Nanobody mutants against a bacterial DM2 domain-containing protein

The target is a bacterial DM2 domain-containing protein, with this sequence: MAKTPTAAAAAPKTGGIHAPIQPSEDLAAIVGNDRLPRSEVIKKVWDYIKANNLQNPENKREIVADEKLKKIFGKDKVTMFEMNKHLAGHMKA

The starting binder is a nanobody, numbered sequentially rather than by an antibody scheme: QLQLQESGPGLVKPSETLSLTCTVSGGHDEIEFFFLGWIRQPPGKGLEWIGHILAGAYTYYNPSLENRVTISVDTSKNQFSLKLSSVTAADTAVYYCARFLGDDTDFDHRGQGTLVTVSS

Backbone model:
């Protein structure tokens, strides 16, 4: 049941999740060094996860960290819900 | 734990816009971190993915519906919404809001569903 989603638009520049953040050094290895909206950082991390097939195919809640993500999570596996908390700590306003 | 609850009118006239809201409760995480969206089940048919939104900004829509669908998030109310324009009888279905497991159509939580009937 795989349908290709259509992404509509980049996030608008406003406050909150749209305010630019500075990625940590470890996060920048995935998303780059530029200041980006929080929403775009989250999107880029998911693009990376998909491109590298990092979701556990038998439990899609689980992200199996590669070497770059291990530096962010501090461990080999996290749920996608735990991942978001780790990412928040790597996004400096 | 996480709870999703649909709300909105159960009857919509043809050519009008179907509008539903999902209220998210029972979690402490910001809803914009999740893939949140909508599925529907027409009478006697299987589940159809409508679309979902990531980070309150990046929408992913079923190509068959993309010209008529808008999904958005109101983080101040922990709500997200569906608008489906120009409805016909073919849009009659039980509508569910759901939390998705990535950028594909798999989900792990859904609401109880709400029947929306399109009828003149």
């Amino acid at each position: 049941m795989a349908k290709t989603p259509t992404a509509a638009a980049a996030a608008p520049k406003t406050g909150g999740i749209h305010a630019p953040i500075q990625p940590s050094e470890d996060l920048a290895a995935i998303v780059g060094n530029d200041r980006l909206p929080r929403s775009e950082v989250i999107k880029k991390v998911w693009d990376y996860i998909k491109a590298n097939n990092l979701q556990n195919p038998e439990n899609k809640r689980e992200i199996v960290a590669d070497e770059k993500l291990k530096k962010i999570f501090g461990k080999d596996k996290v749920t996608m819900f735990e991942m978001n908390k780790h990412l928040a700590g790597h996004m400096k306003a | 734990q996480l709870q999703l609850q649909e709300s909105g009118p159960g009857l919509v006239k043809p050519s009008e816009t179907l509008s539903l809201t999902c209220t998210v409760s029972g979690g402490h995480d910001e809803i914009e971190f999740f893939f949140l969206g909508w599925i529907r089940q027409p009478p006697g048919k299987g589940l159809e993915w409508i679309g979902h939104i990531l980070a309150g900004a990046y929408t992913y829509y079923n190509p068959s519906l993309e010209n008529r669908v808008t999904i958005s998030v109101d983080t101040s109310k922990n709500q997200f919404s569906l608008k489906l324009s120009s409805v016909t009888a073919a849009d009659t279905a039980v509508y569910y809001c759901a939390r998705f497991l990535g950028d594909d159509t798999d989900f792990d939580h859904r609401g109880q569903g709400t029947l929306v009937t399109v009828s003149s």

All structures and binding outcomes here are computed predictions, not measurements.

What effect do L54->V and Y61->F together have on the binder's affinity for the target?

Prediction: Modelled affinity decreases. In the starting design, L54 in CDR2 rests against the target's I42 and W46, and the backbone of Y61 hydrogen-bonds to that of target T6. The mutant has no reliable pose. Phenylalanine could keep a backbone bond, so the shorter reach of valine is a plausible cause, but the two mutations are not separated. The starting design remains the current lead.

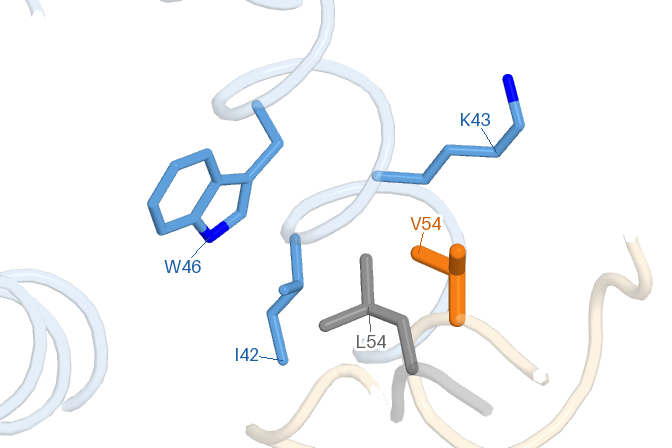
L54->V is shown with the old side chain in gray, the new one in orange, and target I42, K43 and W46 in blue. Here and below, any dashes link polar atoms that lie close in one sampled model; a bond that most other predictions lack is treated as absent in the text.

Where does the Y60->F mutant land relative to the current lead?

Prediction: Far below it. Y60 in CDR2 lies against P5 and A7 near the target's N-terminus. Phenylalanine keeps the ring and removes only the hydroxyl, yet the binder can no longer be placed with confidence. The packing contacts do not explain so large a drop.

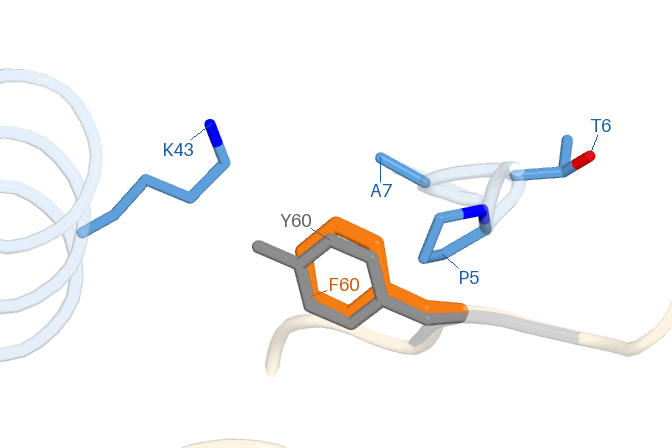
Y60->F is laid onto the earlier pose, beside target P5, T6, A7 and K43.

Suppose A57->V is introduced into the binder. What happens to its binding?

Prediction: It is expected to improve. A57 in CDR2 only grazes the target's A9, H18 and S39, and valine makes similarly light contact with I17, H18 and S39. The pose shifts, and binder F33 loses its backbone hydrogen bond to target N84. A larger nonpolar group may settle better near I17, though such faint contacts are thin evidence. This mutant becomes the current lead.

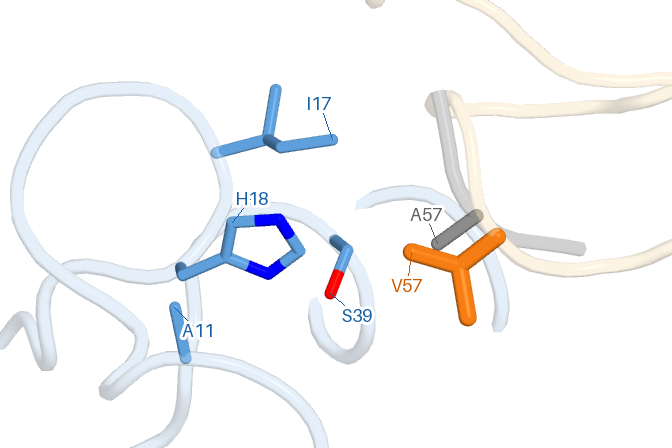
A57->V is shown with target A11, I17, H18 and S39.

Does adding F34->L and D103->Q enhance binding to the target?

Prediction: Yes, predicted binding is greatly enhanced. In CDR1, leucine sits against target F81 as phenylalanine does. In CDR3, D103 gives up its packing and salt bridge with target K50, and Q103 hydrogen-bonds to target D47 instead. Binder D29 and F33 gain contacts with target F81 and A88 respectively, while binder A55 leaves target I42. A longer, neutral amide may suit a helix bearing both charges, but neither mutation can take the credit alone. Both join A57->V in the current lead.

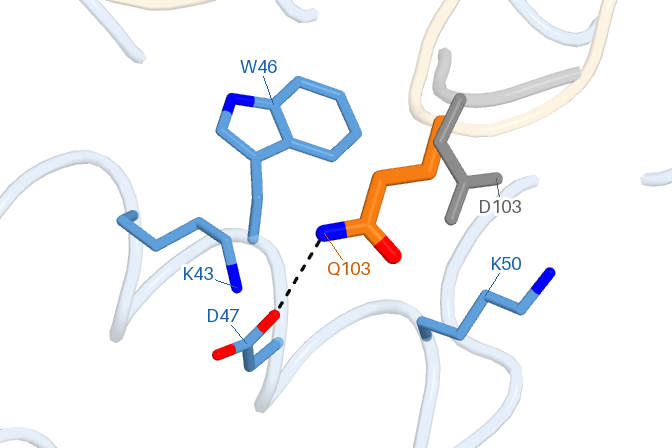
D103->Q is shown with target K43, W46, D47 and K50.

Would swapping the current lead for a mutant with Y58->F and Q103->D improve our hit?

Prediction: No, it is a large setback. Y58 in CDR2 lies across the target's S39, E40 and K43, whereas F58 meets K43 and W46. D103 trades the hydrogen bond to target D47 for a salt bridge with K50. As the pose shifts, binder V57 gains packing with target S39 and K43, but binder L54 loses I42 and K43, and binder F33 loses M91. The restored salt bridge apparently cannot make up for this rearrangement.

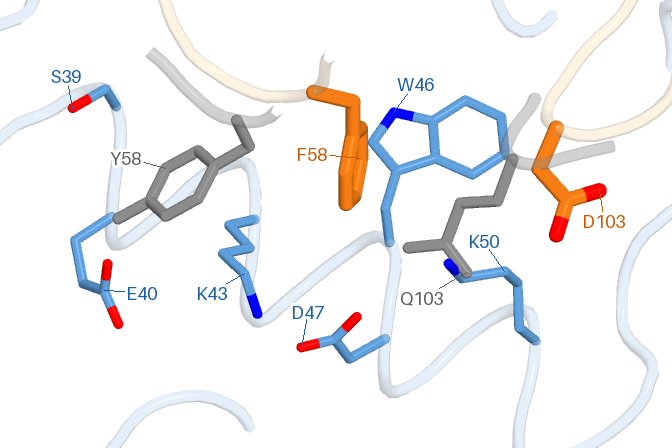
Y58->F and Q103->D are shown with target S39, E40, K43, W46, D47 and K50.

Before I put E32->W with Y58->F on the order sheet, does the pair hurt binding?

Prediction: Yes, computed binding suffers badly. E32 in CDR1 touches target I17 and forms a salt bridge with R38, which uncharged tryptophan cannot do. The binder docks differently, with W32 just brushing target R61 and F58 against target R38 and A88, away from the tyrosine's partners. Either mutation could be behind the move.

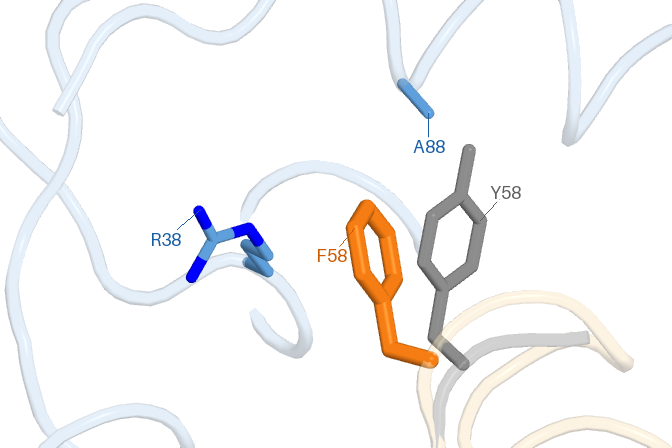
Y58->F is shown near target R38 and A88, with the old binder laid onto the new pose.

How do L54->N and F100->Q together affect affinity?

Prediction: Modelled affinity falls sharply. In the current lead, L54 nestles against the target's I42, K43 and W46, while F100 in CDR3 only skims target M80. No dependable pose emerges for the mutant. Both mutations replace a hydrophobic side chain with a polar amide, and asparagine seems a poor partner for I42 and W46, though its share of the loss is unknown.

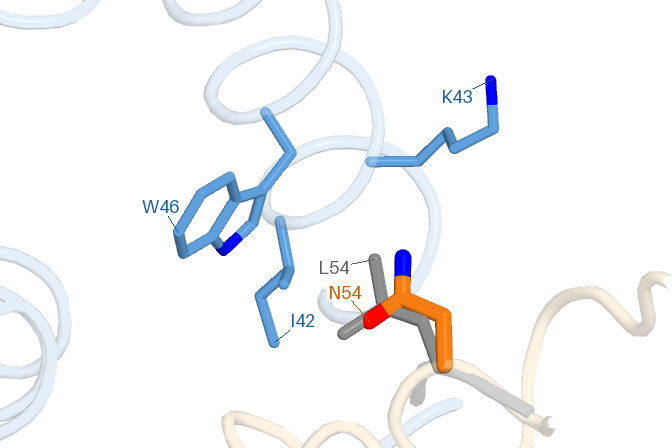
L54->N is laid onto the earlier pose, beside target I42, K43 and W46.

Where does F33->L place the binder compared with the current lead?

Prediction: Far below it. The ring of F33 in CDR1 spans the target's I42, N84, A88 and M91. Leucine keeps I42 and N84 but loses A88 and M91, and the pose shifts. This suggests that being hydrophobic is not enough here, and that the breadth of the ring matters.

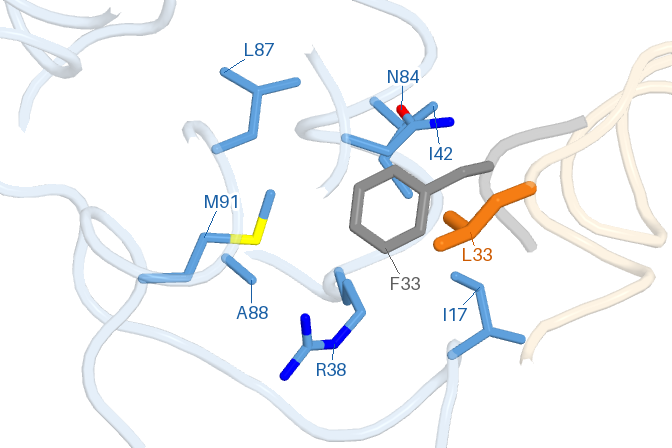
F33->L is shown among target residues including I42, N84, A88 and M91.

Suppose L54->V is introduced alone. What happens to binding?

Prediction: It is expected to weaken greatly. L54 reaches the target's I42, K43 and W46, but with valine there is no trustworthy placement of the binder. Valine is also nonpolar, but it is shorter and branches next to the backbone, so it probably cannot fill the same space. Here the mutation is damaging without Y61->F alongside it.

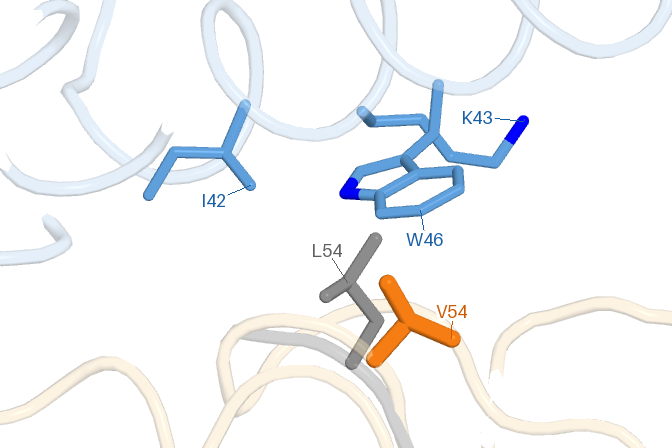
L54->V is laid onto the earlier pose, next to target I42, K43 and W46.

Does the mutant with Y58->E and D106->Y enhance binding?

Prediction: No, predicted binding is much reduced. Y58 covers the target's S39, E40 and K43, and D106 in CDR3 forms a salt bridge with target K60. The mutant's pose is too uncertain to give contacts. Glutamate removes a ring and could be repelled by E40, while tyrosine removes a charge that pairs with K60, so either may be responsible.

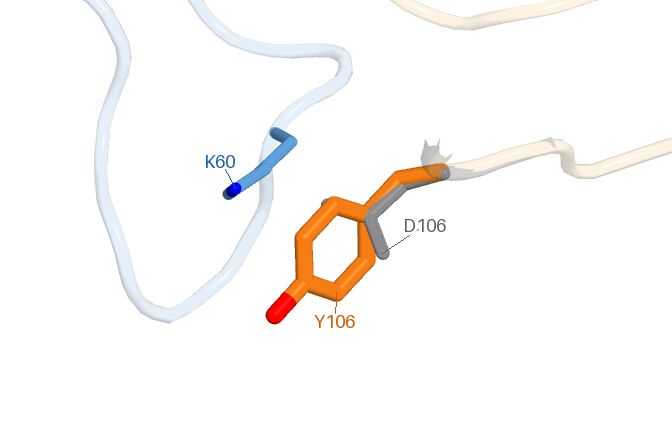
D106->Y is laid onto the earlier pose, beside target K60.

Would trading the current lead for a mutant with E30->P and Q103->D improve our hit?

Prediction: No, it is a major step back. E30 in CDR1 forms a salt bridge with target R38, whereas proline finds no stable partner and may constrain the loop. D103 lacks the glutamine's hydrogen bond to target D47 and this time hardly reaches K50. In the shifted pose, binder V57, Y58 and D104 gain contacts with target K43, D47 and K60 respectively, while binder D29, F33 and L54 lose F81, A88 and I42. The damage cannot be assigned to one mutation.

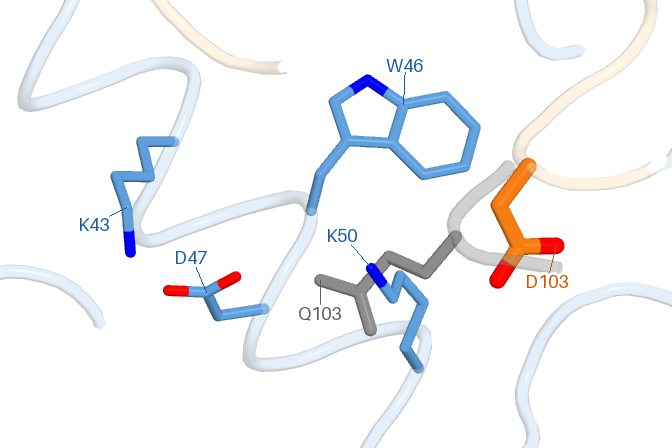
Q103->D is shown with target K43, W46, D47 and K50.

Before I order Y58->R, does it hurt binding to the target?

Prediction: Yes, modelled binding suffers severely. Tyrosine lies along the target helix at S39, E40 and K43, and the arginine mutant cannot be docked with any assurance. Although arginine could in principle pair with E40, it would also bring positive charge near K43, and its flexible chain may be a poor substitute for an aromatic ring.

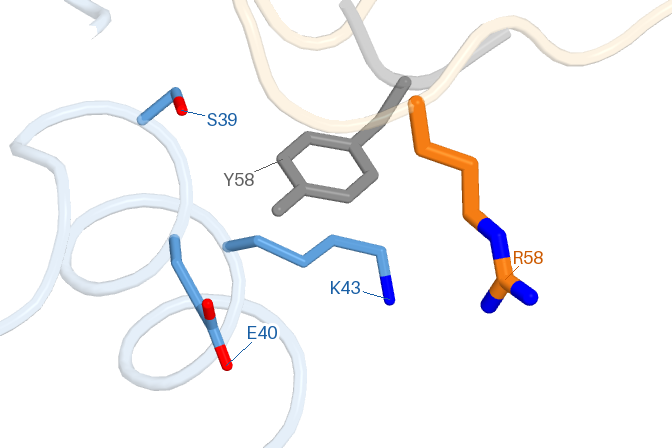
Y58->R is laid onto the earlier pose, beside target S39, E40 and K43.

What does F100->R do to the binder's affinity?

Prediction: Computed affinity drops steeply. F100 has only a glancing contact with target M80, yet with arginine the binder adopts a different pose, in which R100 hydrogen-bonds to the backbone of target P12. The lost contact seems too slight to explain this. The phenylalanine may instead help hold CDR3 in shape.

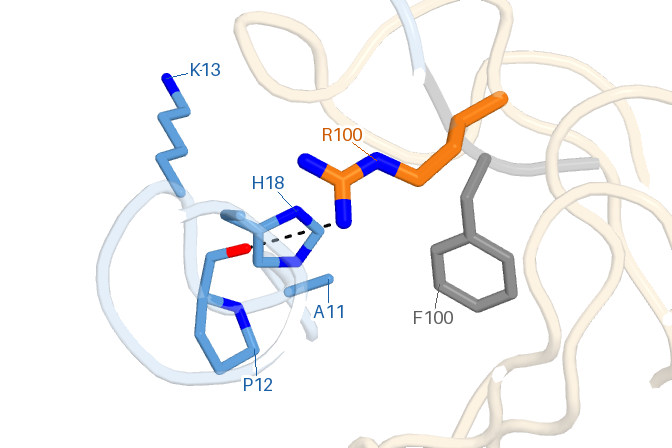
F100->R is shown near target A11, P12, K13 and H18, with the old binder laid onto the new pose.

Where does a mutant with F33->K and Q103->H stand against the current lead?

Prediction: Far beneath it. F33 covers the target's I42, N84, A88 and M91, and Q103 hydrogen-bonds to target D47, whereas the mutant yields no convincing pose. Lysine would put a charge on a mostly nonpolar patch where even leucine falls short. That is a likely cause, although histidine may contribute.

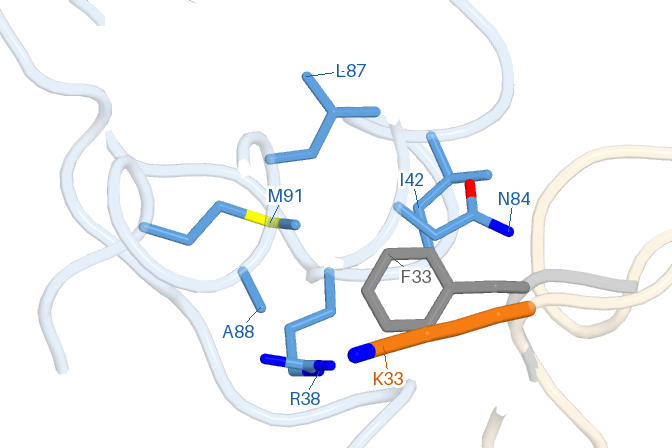
F33->K is laid onto the earlier pose, among target residues including R38, I42, N84, A88 and M91.

Suppose the binder receives R99->K. What becomes of its binding?

Prediction: It is expected to become much weaker. R99 in CDR3 leans on target F81, despite lying close to the like charge of target R61. With lysine, the binder's position is unresolved. Lysine keeps the positive charge but lacks the flat guanidinium group, so it may retain the repulsion while fitting F81 less well.

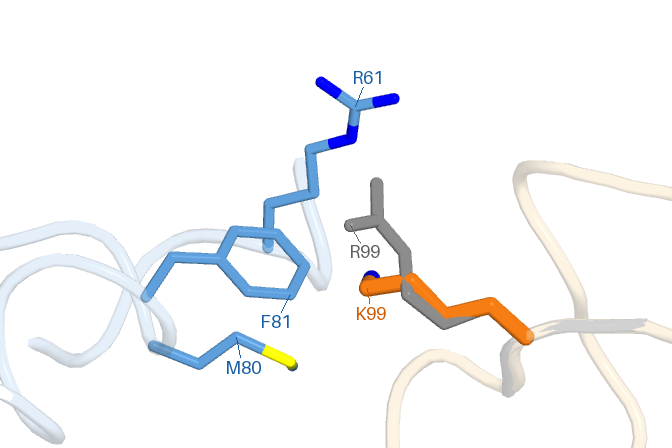
R99->K is laid onto the earlier pose, beside target R61, M80 and F81.

Does the D104->V mutant enhance binding to the target?

Prediction: No, it strongly reduces predicted binding. D104 in CDR3, like binder D106, forms a salt bridge with target K60. Valine cannot pair with a charge, and no reliable complex results. The remaining aspartate seems insufficient, though a branched side chain might also distort the loop.

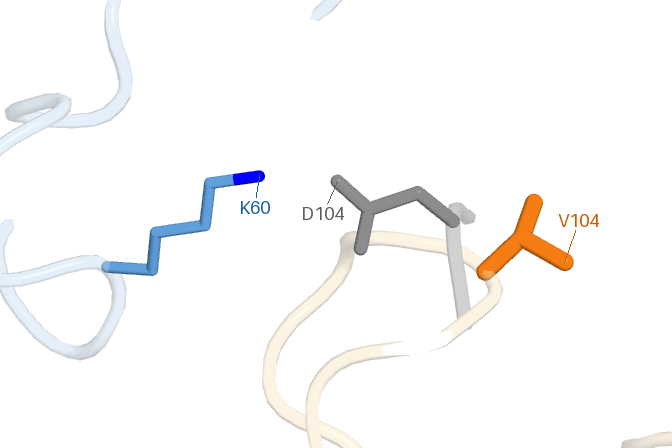
D104->V is laid onto the earlier pose, beside target K60.

Would replacing the current lead with the G102->F mutant improve our hit?

Prediction: No, it is a large setback. G102 in CDR3 lightly brushes the target's W46, Q55 and M80. Phenylalanine presses against W46, K50 and Q55, and binder F33 regains its backbone hydrogen bond to target N84. These added contacts do not explain the loss. Perhaps the loop needs the small size or backbone freedom of glycine.

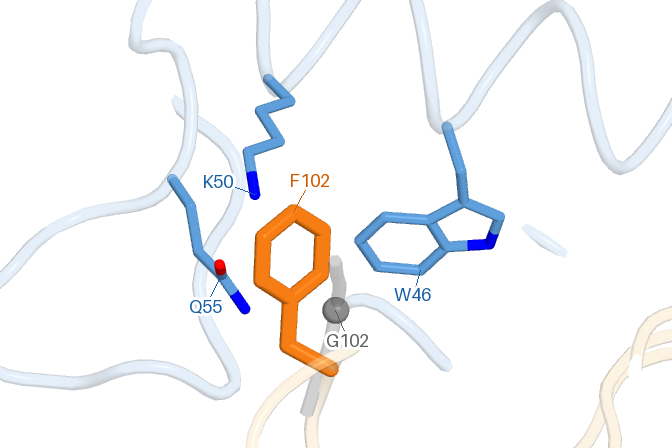
G102->F is shown with target W46, K50 and Q55.

The best design overall carries F34->L, A57->V and D103->Q. It is predicted to bind far better than the start, with moderate confidence in the modelled interface. Its sequence is: QLQLQESGPGLVKPSETLSLTCTVSGGHDEIEFLFLGWIRQPPGKGLEWIGHILAGVYTYYNPSLENRVTISVDTSKNQFSLKLSSVTAADTAVYYCARFLGQDTDFDHRGQGTLVTVSS

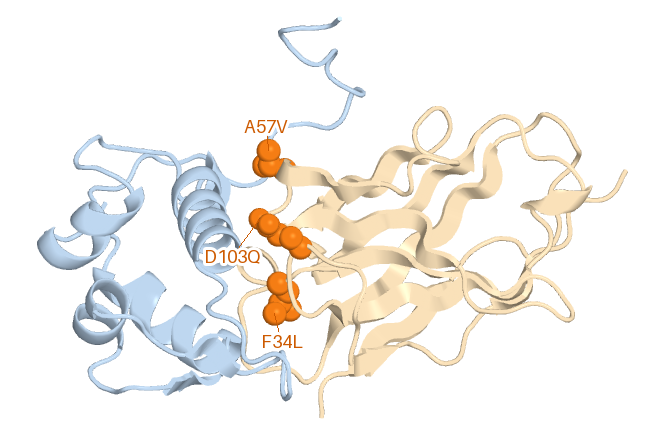
The whole final complex is shown with the target in pale blue, the binder in pale orange, and the side chains that differ from the start as orange spheres.

What does this target want from a binder?

The predictions favor closely fitted nonpolar and aromatic side chains against its helices: a broad ring at binder position 33 for target I42, N84, A88 and M91, leucine at 54 for target I42, K43 and W46, and tyrosine at 58 along target S39, E40 and K43. Valine is preferred to alanine at binder position 57, and L34 and Q103 are favored as a pair, facing target F81 and D47. Binder F35 and L101 add packing, though neither is varied here.

Around these, the predictions favor acidic residues opposite the target's positive charges: binder E30 and E32 for R38, D104 and D106 for K60, and D108 for R61. Of these acids, only D104 is tested alone. Arginine is preferred to lysine at binder position 99, against target F81.

The predictions argue against shrinking binder F33 or L54, putting a charge at 58 or 100, removing the acid at 104, adding bulk at G102 and, at least in the starting design, removing the hydroxyl of Y60. Neither a conservative mutation nor an extra contact guarantees that predicted binding holds up.